The binder, an antibody Fv, covers a patch of an iron-only hydrogenase system regulator from Bacteroidota that takes in a glutamate-rich helix, the short loop after it, and neighbouring strands carrying both positive and negative charges. All structures and binding effects described here are computed estimates, and none has been tested experimentally.

Target sequence: MKETRIIGLLIRDRIKEAGKLQLTLSKHAHLIKSRLGFHELSENTCSRMGFVILHLSGKPEEWQAFETEISEIGGVEMQKMSFEL

Starting design: VH: DVQLQESGPSLVKPSQTLSLTCSVTGDSIKGSSVSWIRKFPGNRLEYMGYVKLSGDAKYNPSLKSRISITRDTSKNQYYLDLNSVTTEDTATYYCANYVLDYWGQGTLVTVSA VL: DIVLTQSPATLSVTPGNSVSLSCRASQSVGSDLHWYQQKSHESPRLLIKFVDILESGIPSRFSGSGSGTDFTLSINSVETEDFGMYFCQQGFSRPLTFGGGTKLEIK

The predicted pose of the binder on its target:
């Protein structure tokens, strides 16, 4: 069975973390099949909290390398989903 | 190669704070995160948490109110503090890298009156 | 928390025979399932990562299989140096958790 992986990221302050997160995503761009980013809109201010959903290609060891780098970014929480194809 | 070694007191009294140090030597710390794991009598392993290079830490929710993991990058040292210990905290304590492929030797800490 | 249930708790084997150790997860962990060996007075040693990838330096008599919730560590032709504790560990969901272990002992 082949596994596919989807990663959800919660960024508590996307303005503060944007640089480091973008560098990490760019370094691993070859693993990212699809990317969806969004943030909550507020009536009077732009919310700084952000969400990113990533659909990954590649293999478990490559996912571990990526996930480890993400784990070093302050203010980012990660959840994983896996599906068997 | 990376080497990790735990140090600290082997005996702690109930209600006190258990404080341990993980010293990292060898090549520079790859990945920059250090984890703490403990093994209870009876061979149950518990992942306690880790600290990022940024200084942010993530903890096992079972320990959240009692645990602090910190670091001093200038000394390549990482610290575990566990408050308000009871005899149920008696265990061998290990530090390891983030992906858990390099482990220290472990240090037995007994919590006893 | 994801509970990993290892069976049997103790496995007695004569060197030269083959054994299989089971690890069952309370929910899918994908392929984020790893196996550790711990001998008396030693630290855990990573044997197999991501279900079936042998760590560097681990003898080929060790192998892993399974997916999702059901995983197996196999040791072909057990040697005396293999006796000790074996733990599975999931890296899929925080907190990371370990199985209760299987003690492999000489018969």
């Amino acid at each position: 069975m082949k596994e596919t992986r989807i990663i959800g990221l919660l960024i508590r302050d996307r303005i503060k973390e944007a640089g480091k997160l973008q560098l990490t995503l760019s370094k691993h761009a070859h693993l990212i099949k699809s990317r969806l980013g969004f943030h909550e809109l507020s009536e009077n201010t732009c919310s700084r909290m952000g969400f990113v959903i990533l659909h990954l290609s590649g293999k478990p060891e490559e996912w571990q390398a990526f996930e480890t780098e993400i784990s070093e970014i302050g203010g980012v929480e990660m959840q994983k989903m896996s599906f068997e194809l | 190669d990376v080497q990790l070694q735990e140090s600290g007191p082997s005996l702690v009294k109930p209600s006190q704070t258990l404080s341990l140090t993980c010293s990292v030597t060898g090549d520079s710390i790859k990945g920059s995160s250090v984890s703490w794991i403990r093994k209870f009598p009876g061979n149950r392993l518990e992942y306690m948490g880790y600290v990022k290079l940024s200084g942010d830490a993530k903890y096992n929710p079972s320990l959240k109110s009692r645990i602090s993991i910190t670091r001093d990058t200038s000394k390549n040292q990482y610290y575990l503090d566990l408050n308000s210990v009871t005899t149920e905290d008696t265990a061998t304590y290990y530090c390891a890298n983030y992906v858990l492929d390099y482990w220290g030797q472990g240090t037995l800490v007994t919590v006893s009156a | 928390d994801i509970v990993l249930t290892q069976s049997p708790a103790t496995l007695s084997v004569t060197p030269g025979n083959s054994v299989s150790l089971s690890c069952r997860a309370s929910q899918s962990v994908g392929s984020d399932l790893h196996w550790y060996q711990q001998k008396s007075h030693e630290s855990p040693r990573l044997l197999i990562k991501f279900v079936d990838i042998l760590e560097s330096g681990i003898p080929s008599r060790f192998s892993g299989s399974g997916s999702g919730t059901d995983f197996t560590l196999s040791i072909n032709s057990v040697e005396t140096e293999d006796f000790g504790m074996y733990f599975c560990q999931q890296g899929f969901s925080r907190p990371l958790t370990f199985g209760g272990g299987t003690k492999l002992e000489i018969k």

Numbering runs sequentially along each chain and follows no antibody scheme. At the start, the heavy chain covers the end of the helix and what follows, from target Gln64 to Glu77. The light chain meets the beginning of the helix around target Glu61 and spreads across the strands, including target Glu3, Arg5, Lys80 and Met81.

## Candidate 1: CDR-H1 and CDR-L3

After heavy-chain Ser32→Gly and light-chain Phe92→Tyr, the binder is predicted to hold the target far more loosely than the starting design does. Heavy-chain Ser32 only grazes target Glu72, while light-chain Phe92 rests against target Lys80 and Met81. The variant cannot be placed reliably, so its contacts are unknown. Glycine could loosen its loop, or the added hydroxyl could fit poorly, but the pairing hides which matters. The starting design remains the running best.

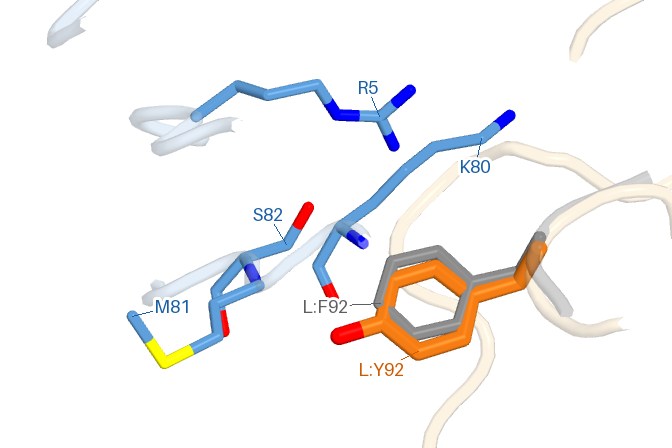
Light-chain Phe92→Tyr is overlaid on the earlier pose, with the old side chain gray, the new one orange, and target Arg5, Lys80, Met81 and Ser82 blue. Dashes in these pictures mark polar contacts in a single prediction; some don't hold up in repeat predictions, and the text doesn't count them.

## Candidate 2: CDR-L2

For light-chain Phe50→Tyr, the model expects binding to hold about steady. The phenylalanine lies against target Pro60, Glu61 and Gln64, and tyrosine keeps Pro60 and Gln64. Elsewhere, light-chain Asp32 comes near the similarly charged target Glu3. Either ring seems able to cover this end of the helix, and with no gain the phenylalanine stays.

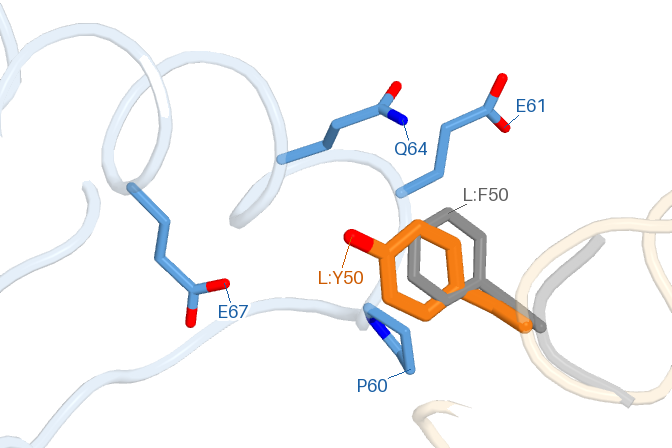
Light-chain Phe50→Tyr is shown with target Pro60, Glu61, Gln64 and Glu67.

## Candidate 3: CDR-H2

Benchmarked against the running best, the heavy-chain Lys52→Leu variant ranks far lower for predicted binding. The lysine leans on target Ser71 and Glu72 and hydrogen bonds to the backbone of target Ser71 and Ile73. Helix ends expose carbonyl oxygens that suit a positively charged donor. Leucine's side chain cannot donate hydrogen bonds, which may be why no dependable binding arrangement emerges. The lysine is kept.

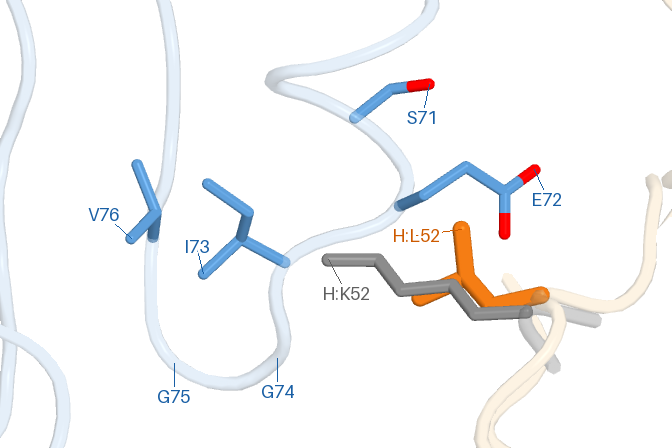
Heavy-chain Lys52→Leu is shown with the target stretch from Ser71 to Val76.

## Candidate 4: CDR-H1 and CDR-L3

Taken as a pair, heavy-chain Ser33→Asn and light-chain Gly91→Leu may well bind the target less tightly than the running best, according to the model. Heavy-chain Ser33 hydrogen bonds to target Glu72 through both backbone and side chain. Asparagine bonds to target Ser71 instead, and heavy-chain Leu53 loses its backbone bond to Glu72. Light-chain position 91 keeps its backbone bond to target Lys80. The disturbance around Glu72 is a plausible cause, though neither mutation is isolated. Both are dropped.

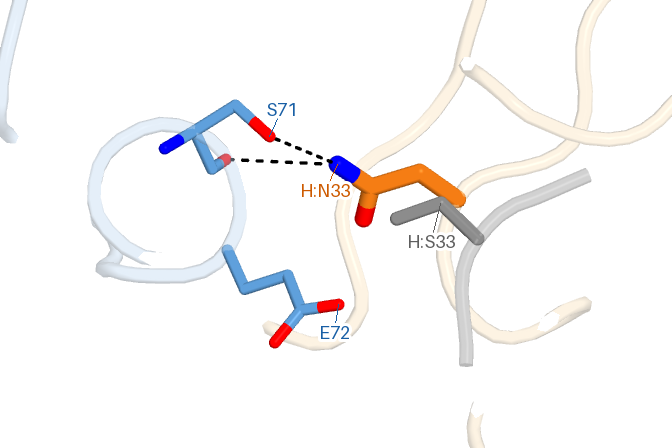
Heavy-chain Ser33→Asn is shown with target Ser71 and Glu72.

## Candidate 5: CDR-H2 and CDR-L1

After heavy-chain Asp56→Leu and light-chain Gly30→His, the modelled grip on the target is far looser than that of the running best. Both original residues are peripheral: the aspartate brushes target Gly74 and Gly75, and the glycine brushes target Glu3 and Ser82. With no trustworthy complex for the variant, this result alone cannot assign blame. Neither is retained.

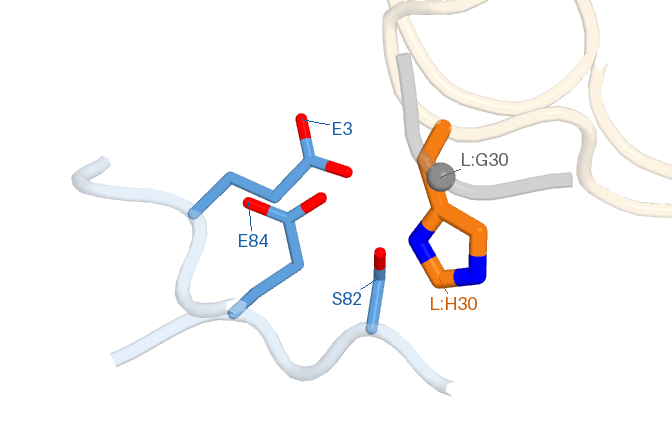
Light-chain Gly30→His is shown with target Glu3, Ser82 and Glu84.

## Candidate 6: CDR-L1

For light-chain Gly30→His by itself, the model expects binding to fall sharply. Again the binder finds no convincing position, so this mutation is enough to account for the previous result, and heavy-chain Asp56→Leu remains unjudged. Glycine's faint contact with target Glu3 and Ser82 explains little. Perhaps there is no room for a ring, or the loop needs a backbone shape that glycine allows. The glycine stays.

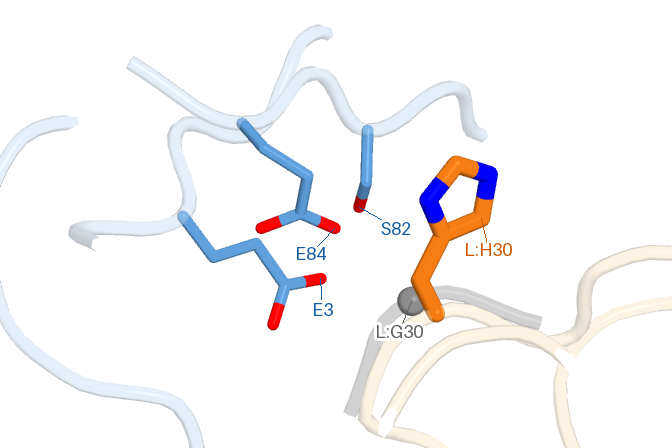
Target Glu3, Ser82 and Glu84 are drawn around light-chain Gly30→His.

## Candidate 7: CDR-H2

Compared with the running best, the heavy-chain Ser54→Thr variant ranks lower for computed binding. Serine just reaches target Gly74, whereas threonine just reaches target Glu72. Such marginal contacts do not explain the loss, although a branched side chain might strain the loop. The mutation is discarded.

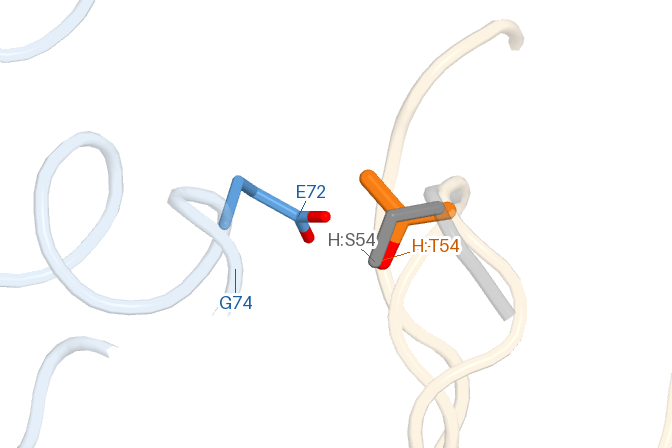
Heavy-chain Ser54→Thr is shown with target Glu72 and Gly74.

## Candidate 8: CDR-H2

Taken alone, heavy-chain Tyr50→Ser is predicted to bind far less tightly than the running best. The tyrosine only skims target Ser71, yet with serine the model cannot settle on a complex. The ring may support the surrounding binding loops, a role that target contacts would not reveal. The tyrosine remains.

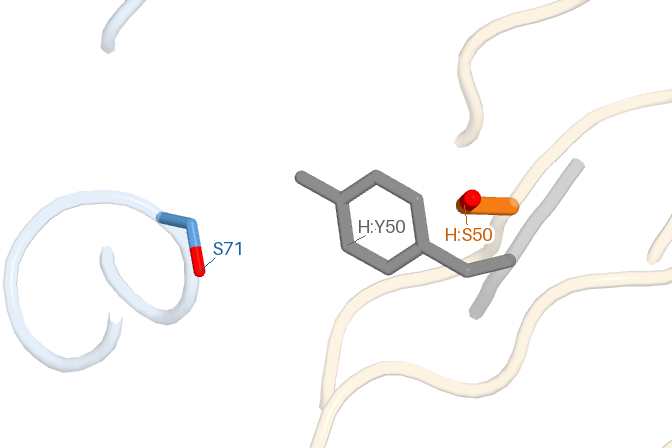
Heavy-chain Tyr50→Ser is shown with target Ser71.

## Candidate 9: CDR-H1

After heavy-chain Ser32→Lys, the binder is expected to hold the target more tightly than the running best does. Both side chains make only glancing contact with target Glu72, and no salt bridge appears. A positive charge near this acidic helix could still help through longer-range attraction. Light-chain Asp32 also ceases to sit close to target Glu67, which may ease repulsion. This candidate becomes the running best.

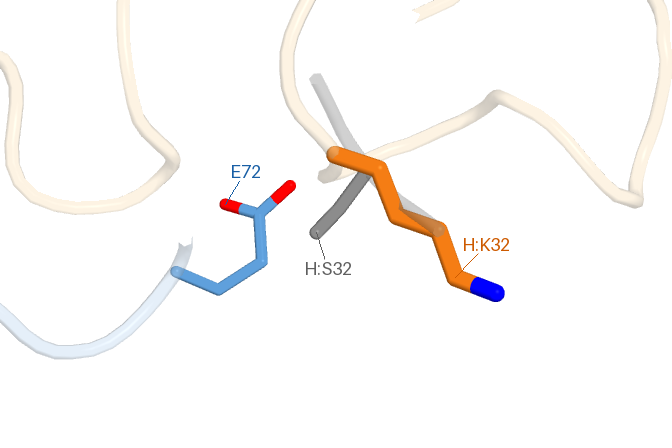
Heavy-chain Ser32→Lys is shown with target Glu72.

## Candidate 10: CDR-H3

For heavy-chain Val99→Asn, the model expects binding to rise. Valine sits against target Gln64, and asparagine preserves that contact while adding a hydrogen bond to target Thr68. An amide plausibly suits this polar stretch of helix better than a hydrocarbon does. Elsewhere, heavy-chain Lys52 gains hydrogen bonding to the backbone of target Ser71, and heavy-chain Leu53 loses its backbone bond to target Glu72. The mutation joins heavy-chain Lys32 in the running best.

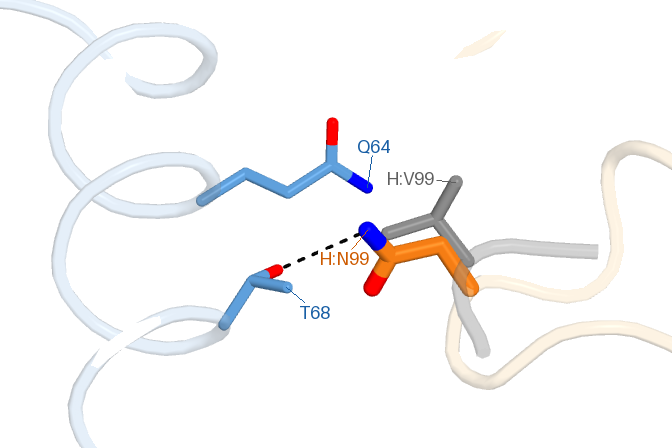
Heavy-chain Val99→Asn is shown with target Gln64 and Thr68.

## Candidate 11: CDR-H2 and CDR-L1

Set against the running best, the variant with heavy-chain Leu53→Arg and light-chain Asp32→Glu ranks lower for predicted binding. The arginine, like the leucine, hardly engages target Glu72, despite its complementary charge. The glutamate keeps the aspartate's salt bridges to target Arg5 and Lys80 but also approaches target Glu67. The longer acid may be reaching into repulsion, though the arginine could contribute too. Neither goes forward.

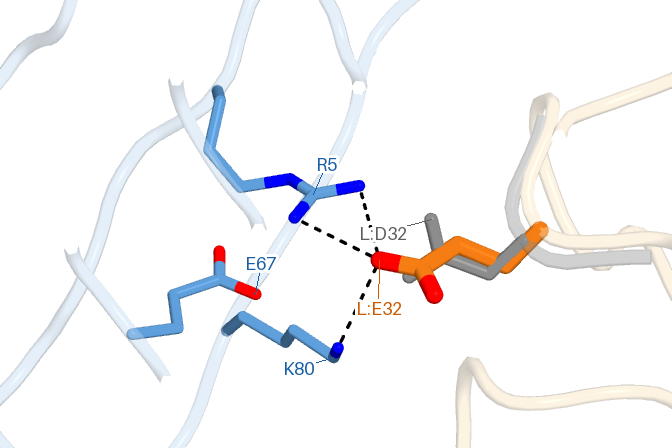
Light-chain Asp32→Glu is shown with target Arg5, Glu67 and Lys80.

## Candidate 12: CDR-L1

On its own, light-chain Asp32→Trp may well bind far less tightly than the running best, by the model's estimate. Aspartate pairs with target Arg5 and Lys80, while the tryptophan variant yields no reliable placement. Losing the charge and adding a bulky ring could each disrupt this site. The aspartate is retained.

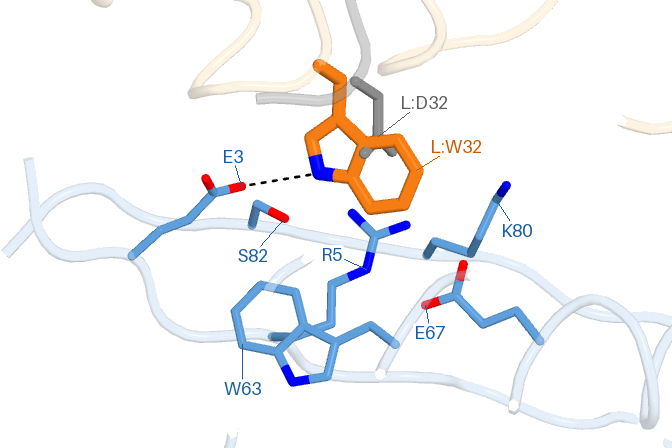
Light-chain Asp32→Trp is shown with target Glu3, Arg5, Trp63, Glu67, Lys80 and Ser82.

## Candidate 13: CDR-H3 and CDR-L3

After heavy-chain Asn99→Thr and light-chain Gly91→Asp, the binder is predicted to hold on about as tightly as the running best does. Threonine stays against target Gln64 but lacks the hydrogen bond to target Thr68. The new aspartate keeps the backbone bond to target Lys80 without forming a salt bridge. Meanwhile, heavy-chain Lys58 loses both its packing against target Glu77 and its unfavourable closeness to target Arg12. Gains and losses may cancel, and the running best is unchanged.

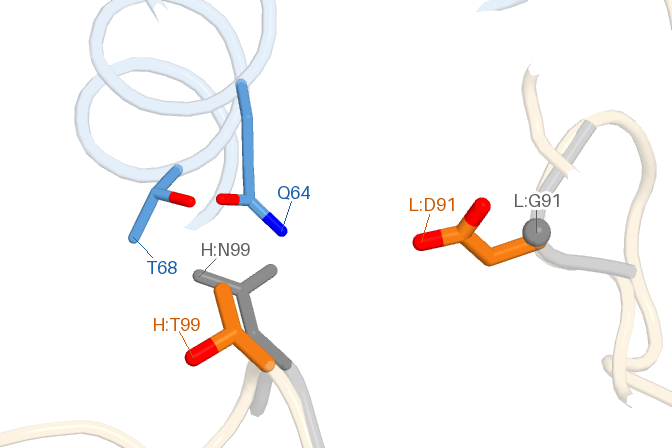
The variant with heavy-chain Asn99→Thr and light-chain Gly91→Asp is shown near target Gln64 and Thr68.

## Candidate 14: CDR-H1

For heavy-chain Lys32→Leu, the model expects binding to fall. Lysine grazes target Glu72, while leucine has no consistent target contact. Heavy-chain Ser33 loses its backbone bond to that glutamate, although heavy-chain Leu53 now rests against it. Since lysine outperforms both serine and leucine, its charge looks like the useful feature, and it stays.

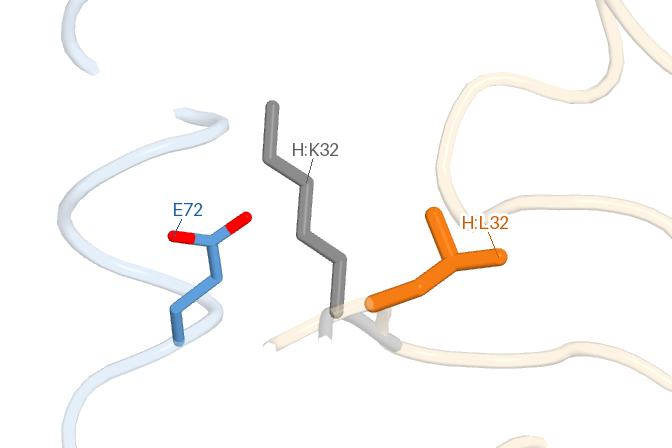
Heavy-chain Lys32→Leu is shown with target Glu72.

## Candidate 15: CDR-L3

Benchmarked against the running best, the light-chain Phe92→Glu variant ranks far lower for modelled binding. Phenylalanine here covers target Lys80, Met81 and Ser82, and the glutamate variant cannot be positioned with confidence. An acid beside a lysine can look attractive, but lysine also has a long hydrocarbon stem, and this position probably depends on nonpolar contact. The mutation is rejected.

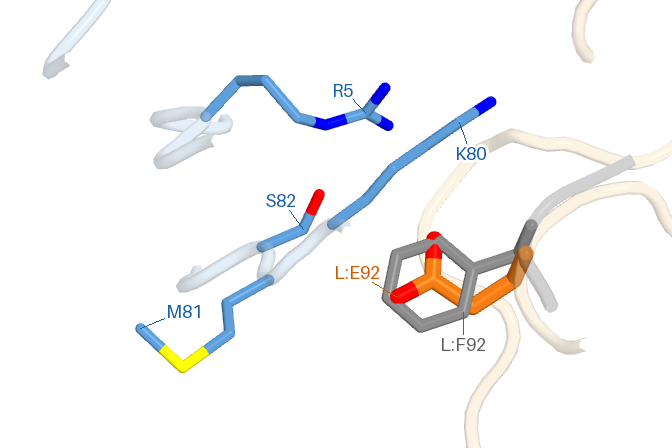
Light-chain Phe92→Glu is overlaid on the earlier pose, with target Arg5, Lys80, Met81 and Ser82.

## Candidate 16: CDR-L1

Taken alone, light-chain Asp32→Tyr is expected to bind far less tightly than the running best. Tyrosine hydrogen bonds to target Arg5 and Glu67 and lies against target Arg5 and Lys80, but the aspartate's salt bridges are gone. Heavy-chain Tyr98 also loses its packing against target Thr68. Neutral contacts apparently do not replace a compact negative charge here, so the aspartate stays.

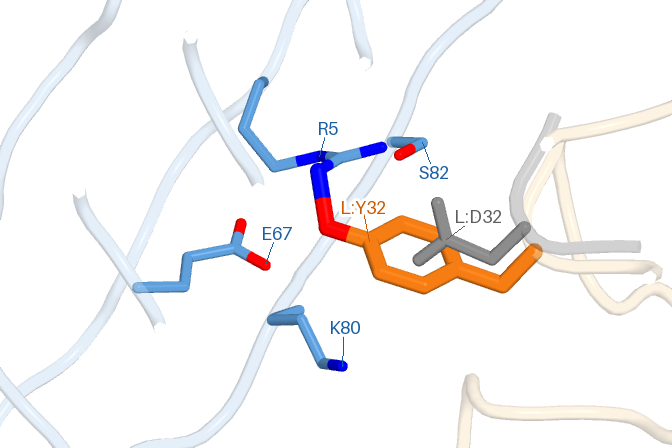
Light-chain Asp32→Tyr is shown with target Arg5, Glu67, Lys80 and Ser82.

## Candidate 17: CDR-H1 and CDR-L3

After heavy-chain Ser33→Val and light-chain Phe92→Leu, the binder is predicted to hold the target more tightly than the running best does. Valine trades serine's hydrogen bonds to target Glu72 for packing against target Ser71 and Glu72. Leucine keeps contact with target Lys80 and Met81 but not Ser82. Light-chain Asp32 loses its salt bridge to target Lys80 and comes near target Glu3, so the contacts do not fully explain the gain. A better nonpolar fit may outweigh those costs, but neither mutation can be credited separately. Both are kept.

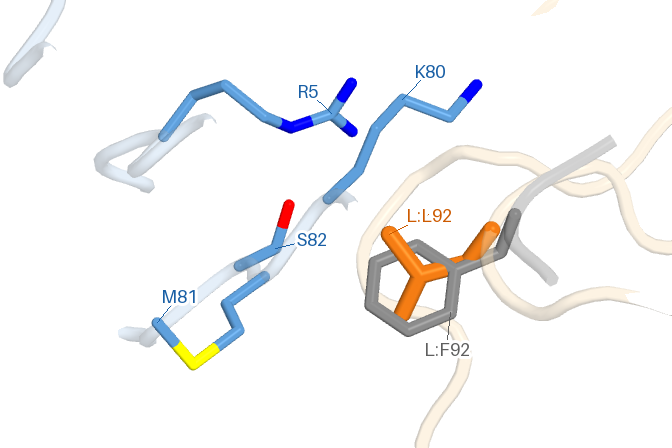
Light-chain Phe92→Leu is shown with target Arg5, Lys80, Met81 and Ser82.

## The overall best design

Candidate 17 is the overall best, carrying heavy-chain Ser32→Lys, Ser33→Val and Val99→Asn along with light-chain Phe92→Leu. Its predicted binding is far better than the starting design's, and its interface is modelled with confidence.

Final design: VH: DVQLQESGPSLVKPSQTLSLTCSVTGDSIKGKVVSWIRKFPGNRLEYMGYVKLSGDAKYNPSLKSRISITRDTSKNQYYLDLNSVTTEDTATYYCANYNLDYWGQGTLVTVSA VL: DIVLTQSPATLSVTPGNSVSLSCRASQSVGSDLHWYQQKSHESPRLLIKFVDILESGIPSRFSGSGSGTDFTLSINSVETEDFGMYFCQQGLSRPLTFGGGTKLEIK

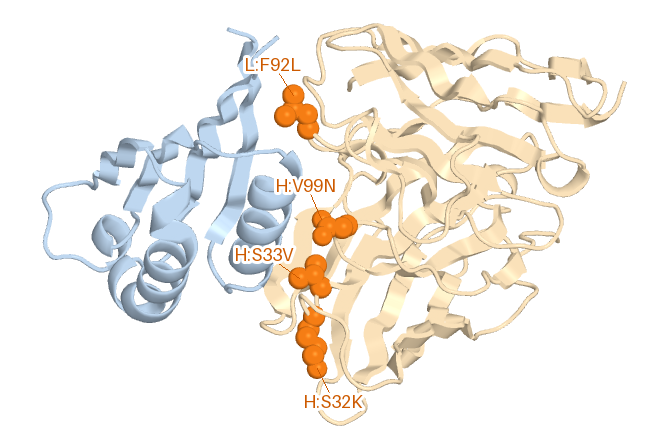
The whole final complex shows the target in pale blue, the binder in pale orange, and the side chains that differ from the start as orange spheres.

## What this target wants

Along the helix and loop, the predictions favor heavy-chain Lys52 donating hydrogen bonds to the target backbone, and a positive charge at heavy-chain position 32 near target Glu72. Heavy-chain Val33 and Tyr98 supply packing. A small polar residue suits heavy-chain position 99, where asparagine reaches target Thr68, and either phenylalanine or tyrosine serves at light-chain position 50. The final model also pairs heavy-chain Lys58 with target Glu77 and light-chain Lys49 with target Glu61, although no candidate varies those lysines.

On the strands, the predictions favor a short acid at light-chain position 32 facing target Arg5, and a nonpolar side chain, leucine or phenylalanine, at light-chain position 92 against target Lys80 and Met81.

They disfavor aromatics at light-chain position 32, glutamate at light-chain position 92, and leucine in place of heavy-chain Lys32 or Lys52. They also argue for keeping light-chain Gly30 and heavy-chain Tyr50 and Ser54, which hardly contact the target yet lose predicted binding with each replacement tried.